Substitutions in a nanobody directed at a bacterial cupin protein

An isoleucine near the C terminus of the target, a bacterial quercetin dioxygenase-like cupin family protein, lies where the framework and all three CDR loops of a designed nanobody meet. The structures described here are computed, and every change in binding is likewise a prediction rather than a measurement.

Target sequence: MPDLATALARTHTHETEKTDWGRLVWMVSGKLGNSTTMTLGRCYIEPGMENPRHYHPNCDEILHVLQGTIDHSFDDETVRMNAGDTISIPQGVFHNARNVGTDVAIFVISFSTPDRQVIGEN

Starting nanobody: EVQLVESGGGLVQPGRSLTLSCAASGFTVDEAAMGWYRQAPGKQRELVAAIDHKATRYADSVKGRFTISRDNAKNSIYLQMNSLRPEDTALYYCAAIKDGWTKDNYWGQGTQVTVSS

The two are predicted to dock like this:
């Protein structure tokens, strides 16, 4: 049974995953040992950059924009999202985010699994 | 050491069938999402079919013609390719999907499929 010290994820316990388009910061996950049911992270995409198109075979995703403007693909459609906007991405939907602004885009991402999988389009 | 070894490619006439195989070592195929990708000359590599323990997924261009399957006892995945067309000509790769957000899957060396009259 986790106690409060285990449940609380202070900033120094976060796991950063660097990429060529930005970074991911993992705050809650099965790997981190602080959830058995879900994952929570933060995604940073540098101006003019985008993450690869992909889908999650094992979970739904909720994405909430904290900062910036992105063009977010959703299968064959694309929608512009600004800070405060939220999208629910069902399992199996190809998606990505392209930062169309001049500052880093930041969004919270959550997944209905402790252990999200990613299958890339390419 | 993760290894993926593809086999079963070849030259076939349009309308014929092939079965591709991918033997895995260093992990068990039911632990990871697995996929078949293909790359035609001058084109970007594309996902053809994927399998996880819950479901399969196919590119629109191959739905109804190709079937991905898994044999846990042989630690292998397969791609049954029916009604082959010249457009299916490509180098076919087996992939094992790594956990986390990374762009590096484990890849096999590829097996060539050529569909020509």

Numbering runs sequentially along each chain, without an antibody scheme, and substitutions always refer to the binder. The isoleucine, target I119, is surrounded by binder A33, L47, A50 and I97. The binder's framework residues Y37, L47 and R45 hydrogen-bond to the target's tail at G120, E121 and N122, respectively. CDR2 faces target Y55, P57 and F94. In CDR3, W101 lies among target W21, L24, N51, P52, H54, R116 and V118.

Each variant is built on, and compared with, the best design so far, called the reference. Initially this is the starting nanobody.

E31S/D52I/G100I alters every CDR. Binder E31 has no lasting contact, D52 rests on target P57, and G100 grazes target E17 and R116. The variant is predicted to bind much more weakly. It has no reliable pose, so contacts cannot explain the loss, although a branched residue replacing glycine could strain the loop beside binder W101.

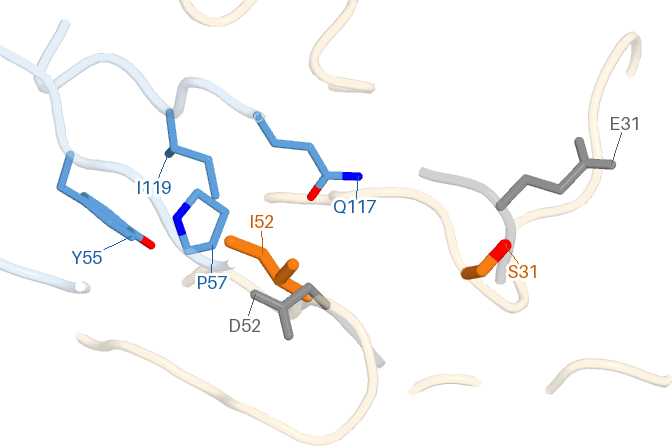
D52I/E31S overlaid on the reference pose near target Y55, P57, Q117 and I119, with old side chains gray, new ones orange and target residues blue. Here and below, any dashes link polar atoms that lie close in one sampled model; a bond that most other predictions lack is treated as absent in the text.

A33M/D52I enlarges the CDR1 alanine against target I119 and makes the neighbor of target P57 hydrophobic. Computed binding goes down, and the binder's placement becomes uncertain. There may be too little room for methionine beside the target isoleucine.

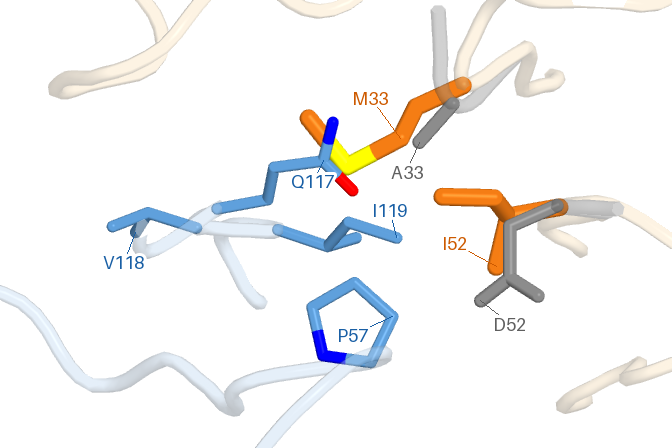
A33M/D52I with target P57, Q117, V118 and I119.

In A50Y/I97V/G100E, one partner of target I119 grows, another shrinks, and the glycine near target E17 and R116 becomes acidic. The modelled interface deteriorates sharply, leaving no dependable structure. Crowding by tyrosine and repulsion between the new glutamate and target E17 are both plausible.

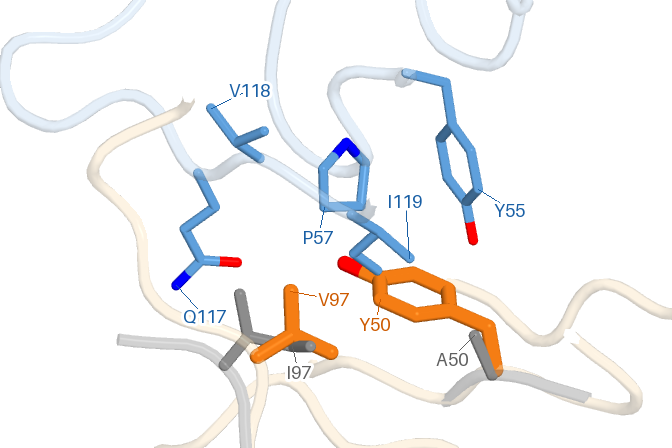
A50Y/I97V overlaid on the reference pose near target Y55, P57 and I119.

D52I/R57E/I97V changes residues touching target P57 and I119, and reverses the charge of binder R57, which lies against target Y55 and F94 and hydrogen-bonds to the backbone of G92. This variant is predicted to bind more weakly. Its contacts are unresolved, but glutamate cannot donate a hydrogen bond to a backbone carbonyl, which may contribute.

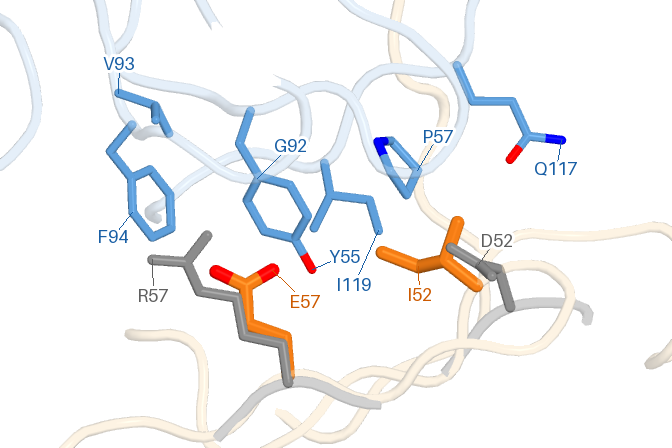
R57E/D52I overlaid on the reference pose near target Y55, P57, G92 and F94.

A33Q/K103H replaces the alanine on target I119 and a CDR3 lysine with no regular partner. Computed binding falls, and no clear pose emerges. Like methionine, glutamine may be too long for binder position 33.

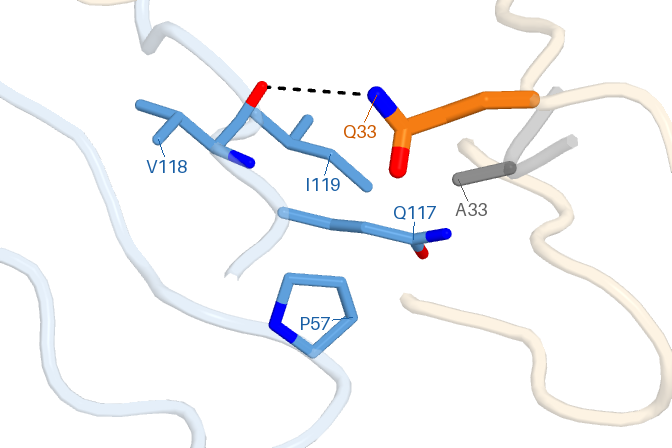
A33Q with target P57, Q117, V118 and I119.

A50L/D52W adds bulk to CDR2 where it meets target I119 and P57. Much weaker binding is predicted. The binder cannot be placed with confidence, perhaps because the larger side chains together hold it away from the surface.

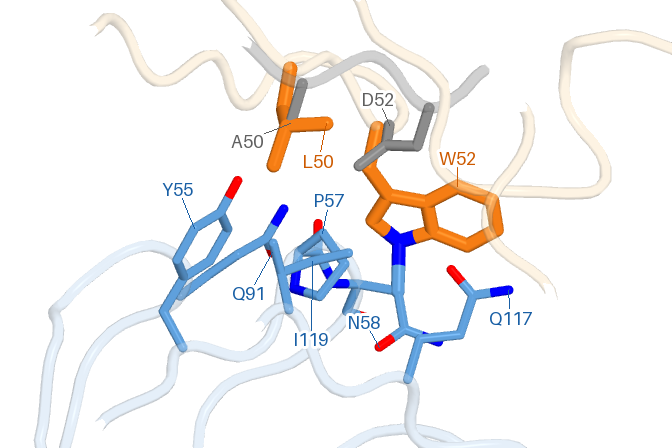
D52W/A50L with target Y55, P57, N58, Q117 and I119.

D52H/R57K exchanges the aspartate on target P57 for histidine, and the arginine at target Y55, G92 and F94 for lysine. The variant is predicted to bind more tightly and becomes the reference. Binder H52 keeps the contact with target P57 and also reaches N58 and Q117, while binder K57 preserves the arginine's packing and hydrogen bond. Elsewhere, binder W101 loses its backbone hydrogen bond to target E17 and its contact with N51. A compact polar ring probably suits a proline flanked by amide side chains, though the lysine may share in the gain.

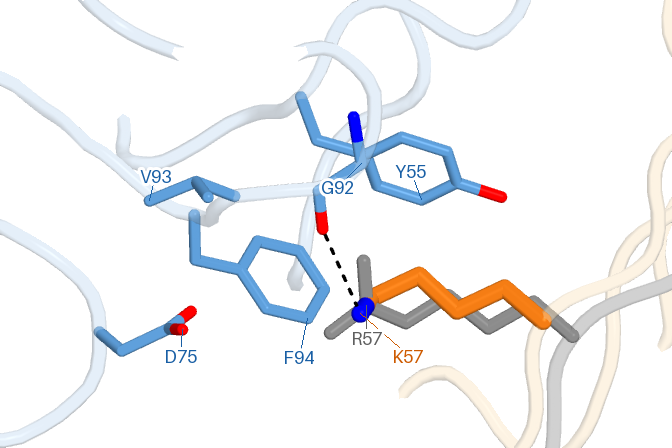
R57K with target Y55, D75, G92, V93 and F94.

D30S/E31S/W101F removes two CDR1 acids that make no lasting contact and shrinks the ring lying among target W21, L24, P52, H54 and V118. Computed binding goes up, and all three substitutions are carried forward. Binder F101 touches the same residues and hydrogen-bonds through its backbone to target E17, against which binder T102 now also rests. Phenylalanine may fit this largely hydrophobic pocket more comfortably, and losing negative charge may help against an acidic target. The two effects are not separated.

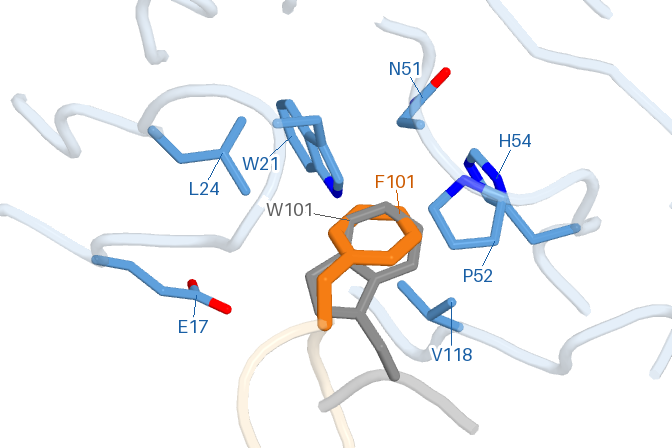
W101F with target E17, W21, L24, P52, H54 and V118.

A32Y/I97E/K98G replaces a CDR1 alanine with no steady partner, the isoleucine against target I119, and a lysine that brushes target Q117 and V118. Computed binding drops steeply. No trustworthy pose remains, but burying a carboxylate against target I119 would probably be costly, and glycine could loosen CDR3.

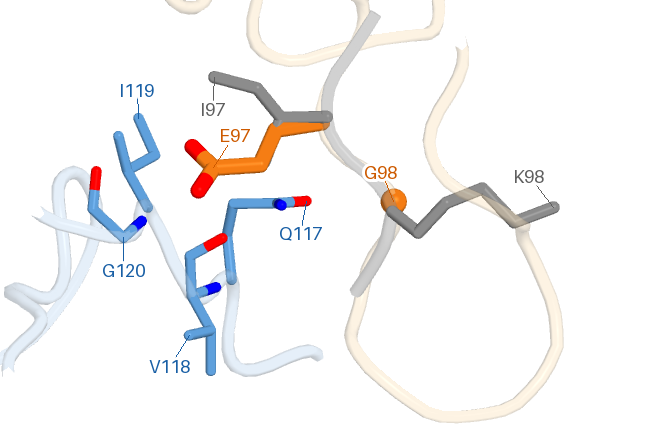
I97E/K98G overlaid on the reference pose near target Q117, V118, I119 and G120.

A33V/I97W/K98R enlarges residues along the same stretch. Binder A33 now touches target Q117 as well as I119, binder I97 meets target I119, and the lysine makes only glancing contact. The variant is predicted to bind far more weakly, with no settled placement. Overfilling the space around target I119 is a likely cause.

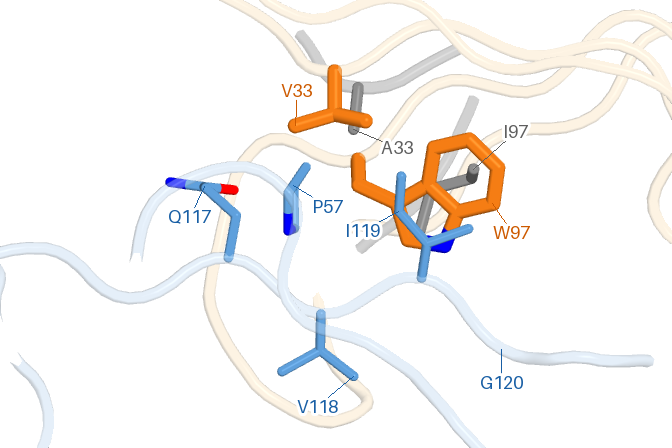
A33V/I97W with target P57, Q117, V118, I119 and G120.

A50I/H52Y alters the alanine on target I119 and the histidine spanning target P57, N58 and Q117. The modelled interface deteriorates. Binder I50 still touches target I119, but Y52 misses target N58. Binder A33, L47 and F101 lose contact with target Q117, I119 and L24, respectively, while binder T102 gains target G120 and N122. Such scattered changes suggest that the added bulk shifts the whole nanobody.

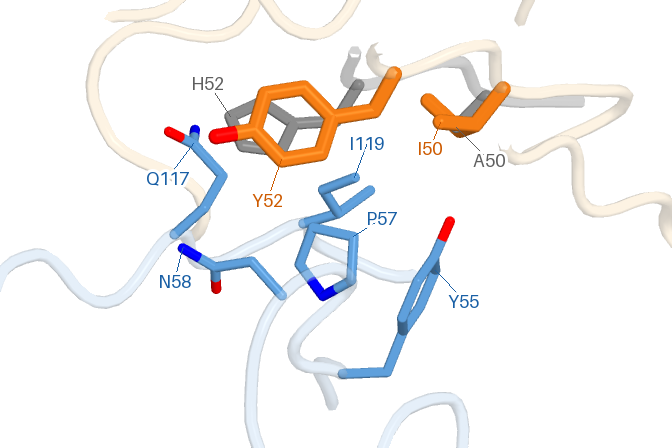
H52Y/A50I with target Y55, P57, N58, Q117 and I119.

A50Y/H52I/A55N changes those same partners of target I119 and P57, along with binder A55, which only skims target P57. Computed binding goes down markedly, and the new contacts cannot be assigned. The result again fits limited room at binder position 50, though removal of the histidine may also matter.

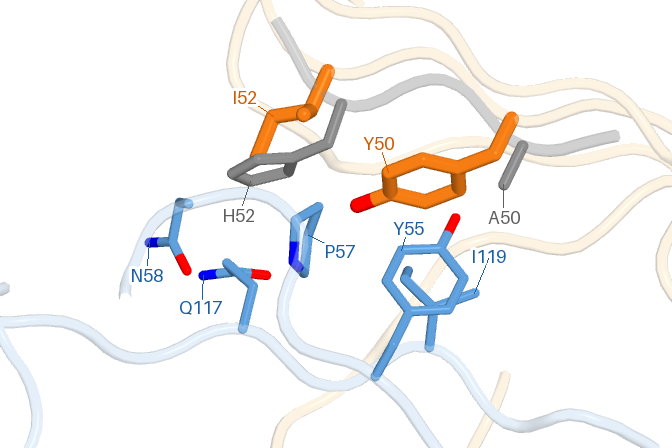
H52I/A50Y with target Y55, P57, N58, Q117 and I119.

D99E/F101M lengthens a CDR3 acid lying near the similarly charged target D115 and replaces the phenylalanine in the pocket around target W21. Weaker binding is predicted. Binder E99 has no persistent contact, and M101 keeps the backbone bond to target E17 and most of the pocket but loses target P52. A flexible chain probably fills the pocket less well than a ring, outweighing any relief of repulsion.

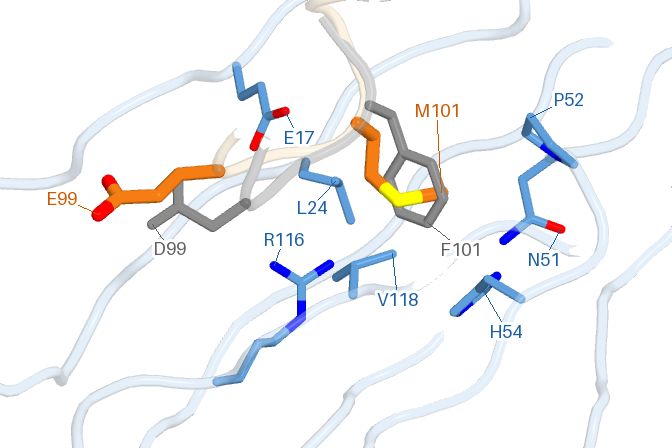
F101M/D99E with target E17, L24, P52, H54 and V118.

S31E/A55G restores glutamate at a CDR1 position without steady contact and removes the methyl group that skims target P57. The modelled interface deteriorates greatly, and the pose is undetermined. The sparse contacts do not explain so large an effect, although glycine might make CDR2 too flexible.

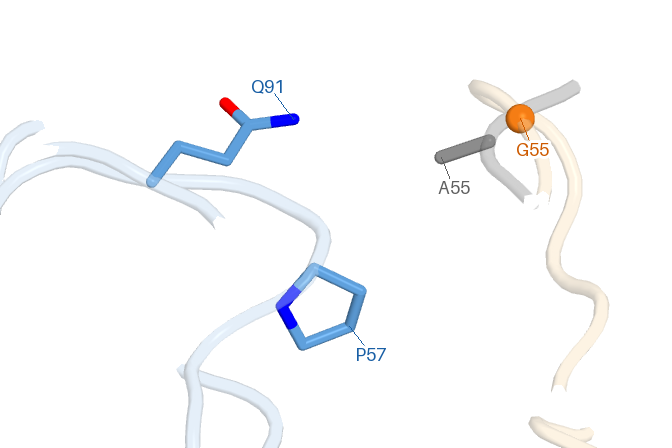
A55G overlaid on the reference pose near target P57 and Q91.

D99P/F101W removes the acid near target D115 and returns tryptophan to the pocket around target W21. Computed binding goes down. Binder P99 lightly touches target Q117, while W101 retains the phenylalanine's contacts and adds packing against target E17 and T19. Broader contact is therefore no guarantee of a better prediction. Proline may distort the loop, or the larger ring may fit less easily.

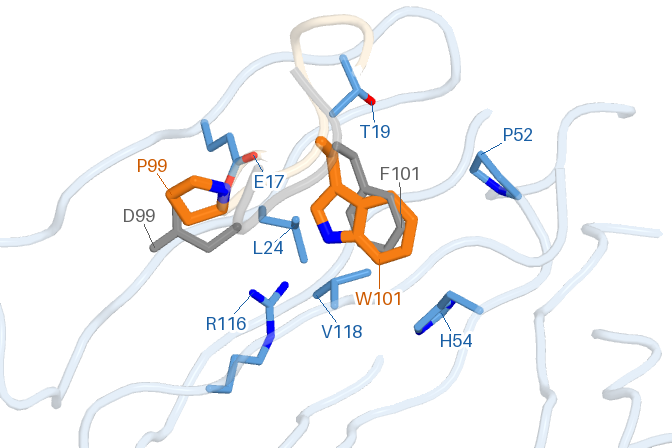
F101W/D99P with target E17, T19, L24, P52, H54 and V118.

H53D/I97L/K98G places an acid at a CDR2 position with no regular partner, reshapes the side chain on target I119, and removes the lysine grazing target Q117 and V118. The variant is predicted to bind more weakly. Binder L97 still meets target I119, G98 merely brushes target V118, and A33 loses target Q117. Looser packing along this stretch or the added negative charge could be responsible.

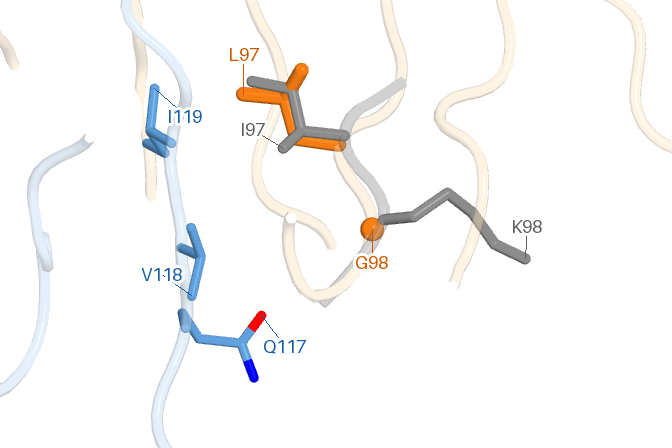
I97L/K98G with target Q117, V118 and I119.

H52S/K98H shortens the residue spanning target P57, N58 and Q117 and replaces the lysine at the edge of target Q117 and V118. There is a large fall in computed binding, with no credible pose. Serine is probably too short to cover the histidine's patch, but its effect is not isolated.

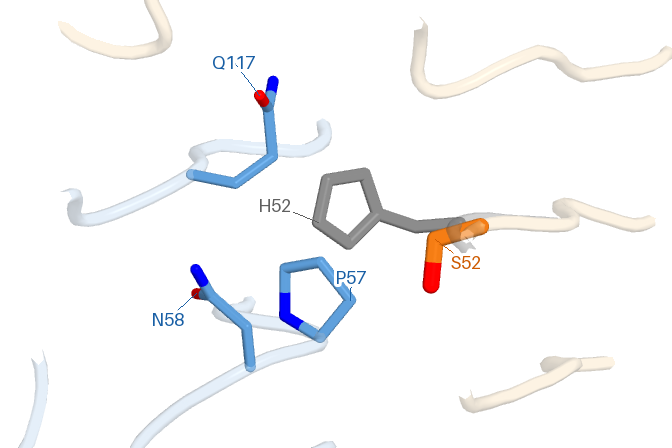
H52S overlaid on the reference pose near target P57, N58 and Q117.

F101Q/T102H makes the occupant of the target's hydrophobic pocket polar and replaces the threonine resting on target E17 and T19. This variant is predicted to bind much more weakly. Binder Q101 keeps the backbone bond to target E17 but leaves the pocket, touching target T19 and hydrogen-bonding to the backbone of K18. Binder H102 moves against target P52 and V118, and binder A33 loses target Q117. The new polar bond apparently cannot compensate for lost packing on target W21, L24 and H54.

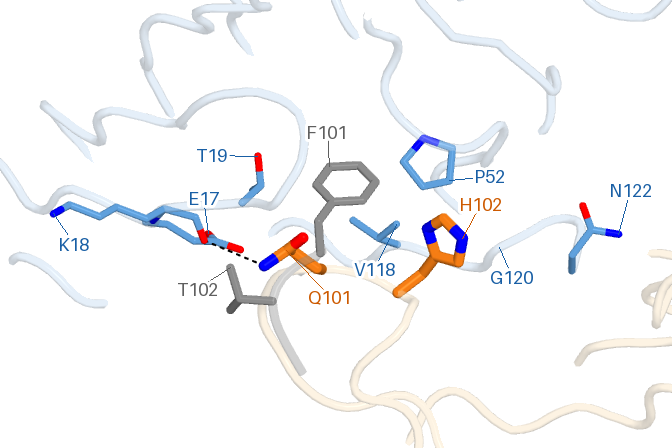
F101Q/T102H with target E17, K18, T19, P52 and V118.

The best design overall carries D30S/E31S/D52H/R57K/W101F. It is predicted to bind much more tightly than the starting nanobody, and its interface is modelled with moderate confidence.

Final nanobody: EVQLVESGGGLVQPGRSLTLSCAASGFTVSSAAMGWYRQAPGKQRELVAAIHHKATKYADSVKGRFTISRDNAKNSIYLQMNSLRPEDTALYYCAAIKDGFTKDNYWGQGTQVTVSS

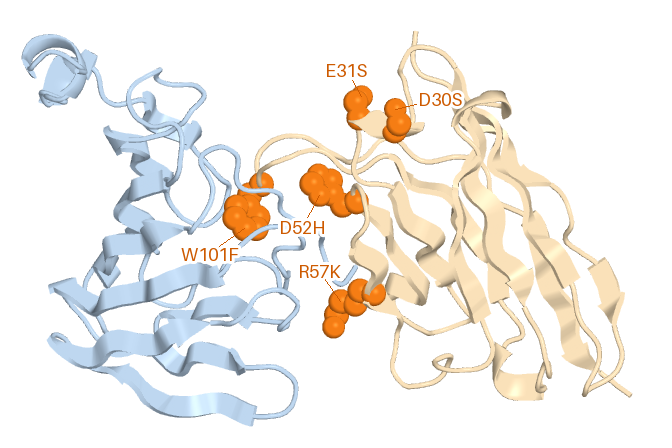
The whole final complex, with the target pale blue, the binder pale orange and side chains that differ from the start as orange spheres.

Because every variant combines substitutions, preferences at single positions remain inferences. Around target I119, the predictions favor a close hydrophobic fit, with alanine at binder positions 33 and 50, leucine at 47 and isoleucine at 97. Binder Y37, Q44, R45 and L47 hold the target's tail through hydrogen bonds, although none of them is varied here. In CDR2, the favored pairing is histidine at 52, covering target P57, N58 and Q117, with a long hydrogen-bond donor such as lysine at 57, lying across target Y55 and F94 to reach G92. In CDR3, the predictions favor an aromatic residue at 101, with phenylalanine in the best design, and threonine beside it against target E17 and T19. Serines at binder positions 30 and 31 accompany the best prediction without steady contact.

The predictions disfavor combinations that enlarge binder position 33 or 50, put charge or bulk at 97, place an acid at 57, or bring a polar side chain to 101. Adding or removing glycine in CDR2 or CDR3 also accompanies weaker predicted binding, even where the residue scarcely touches the target.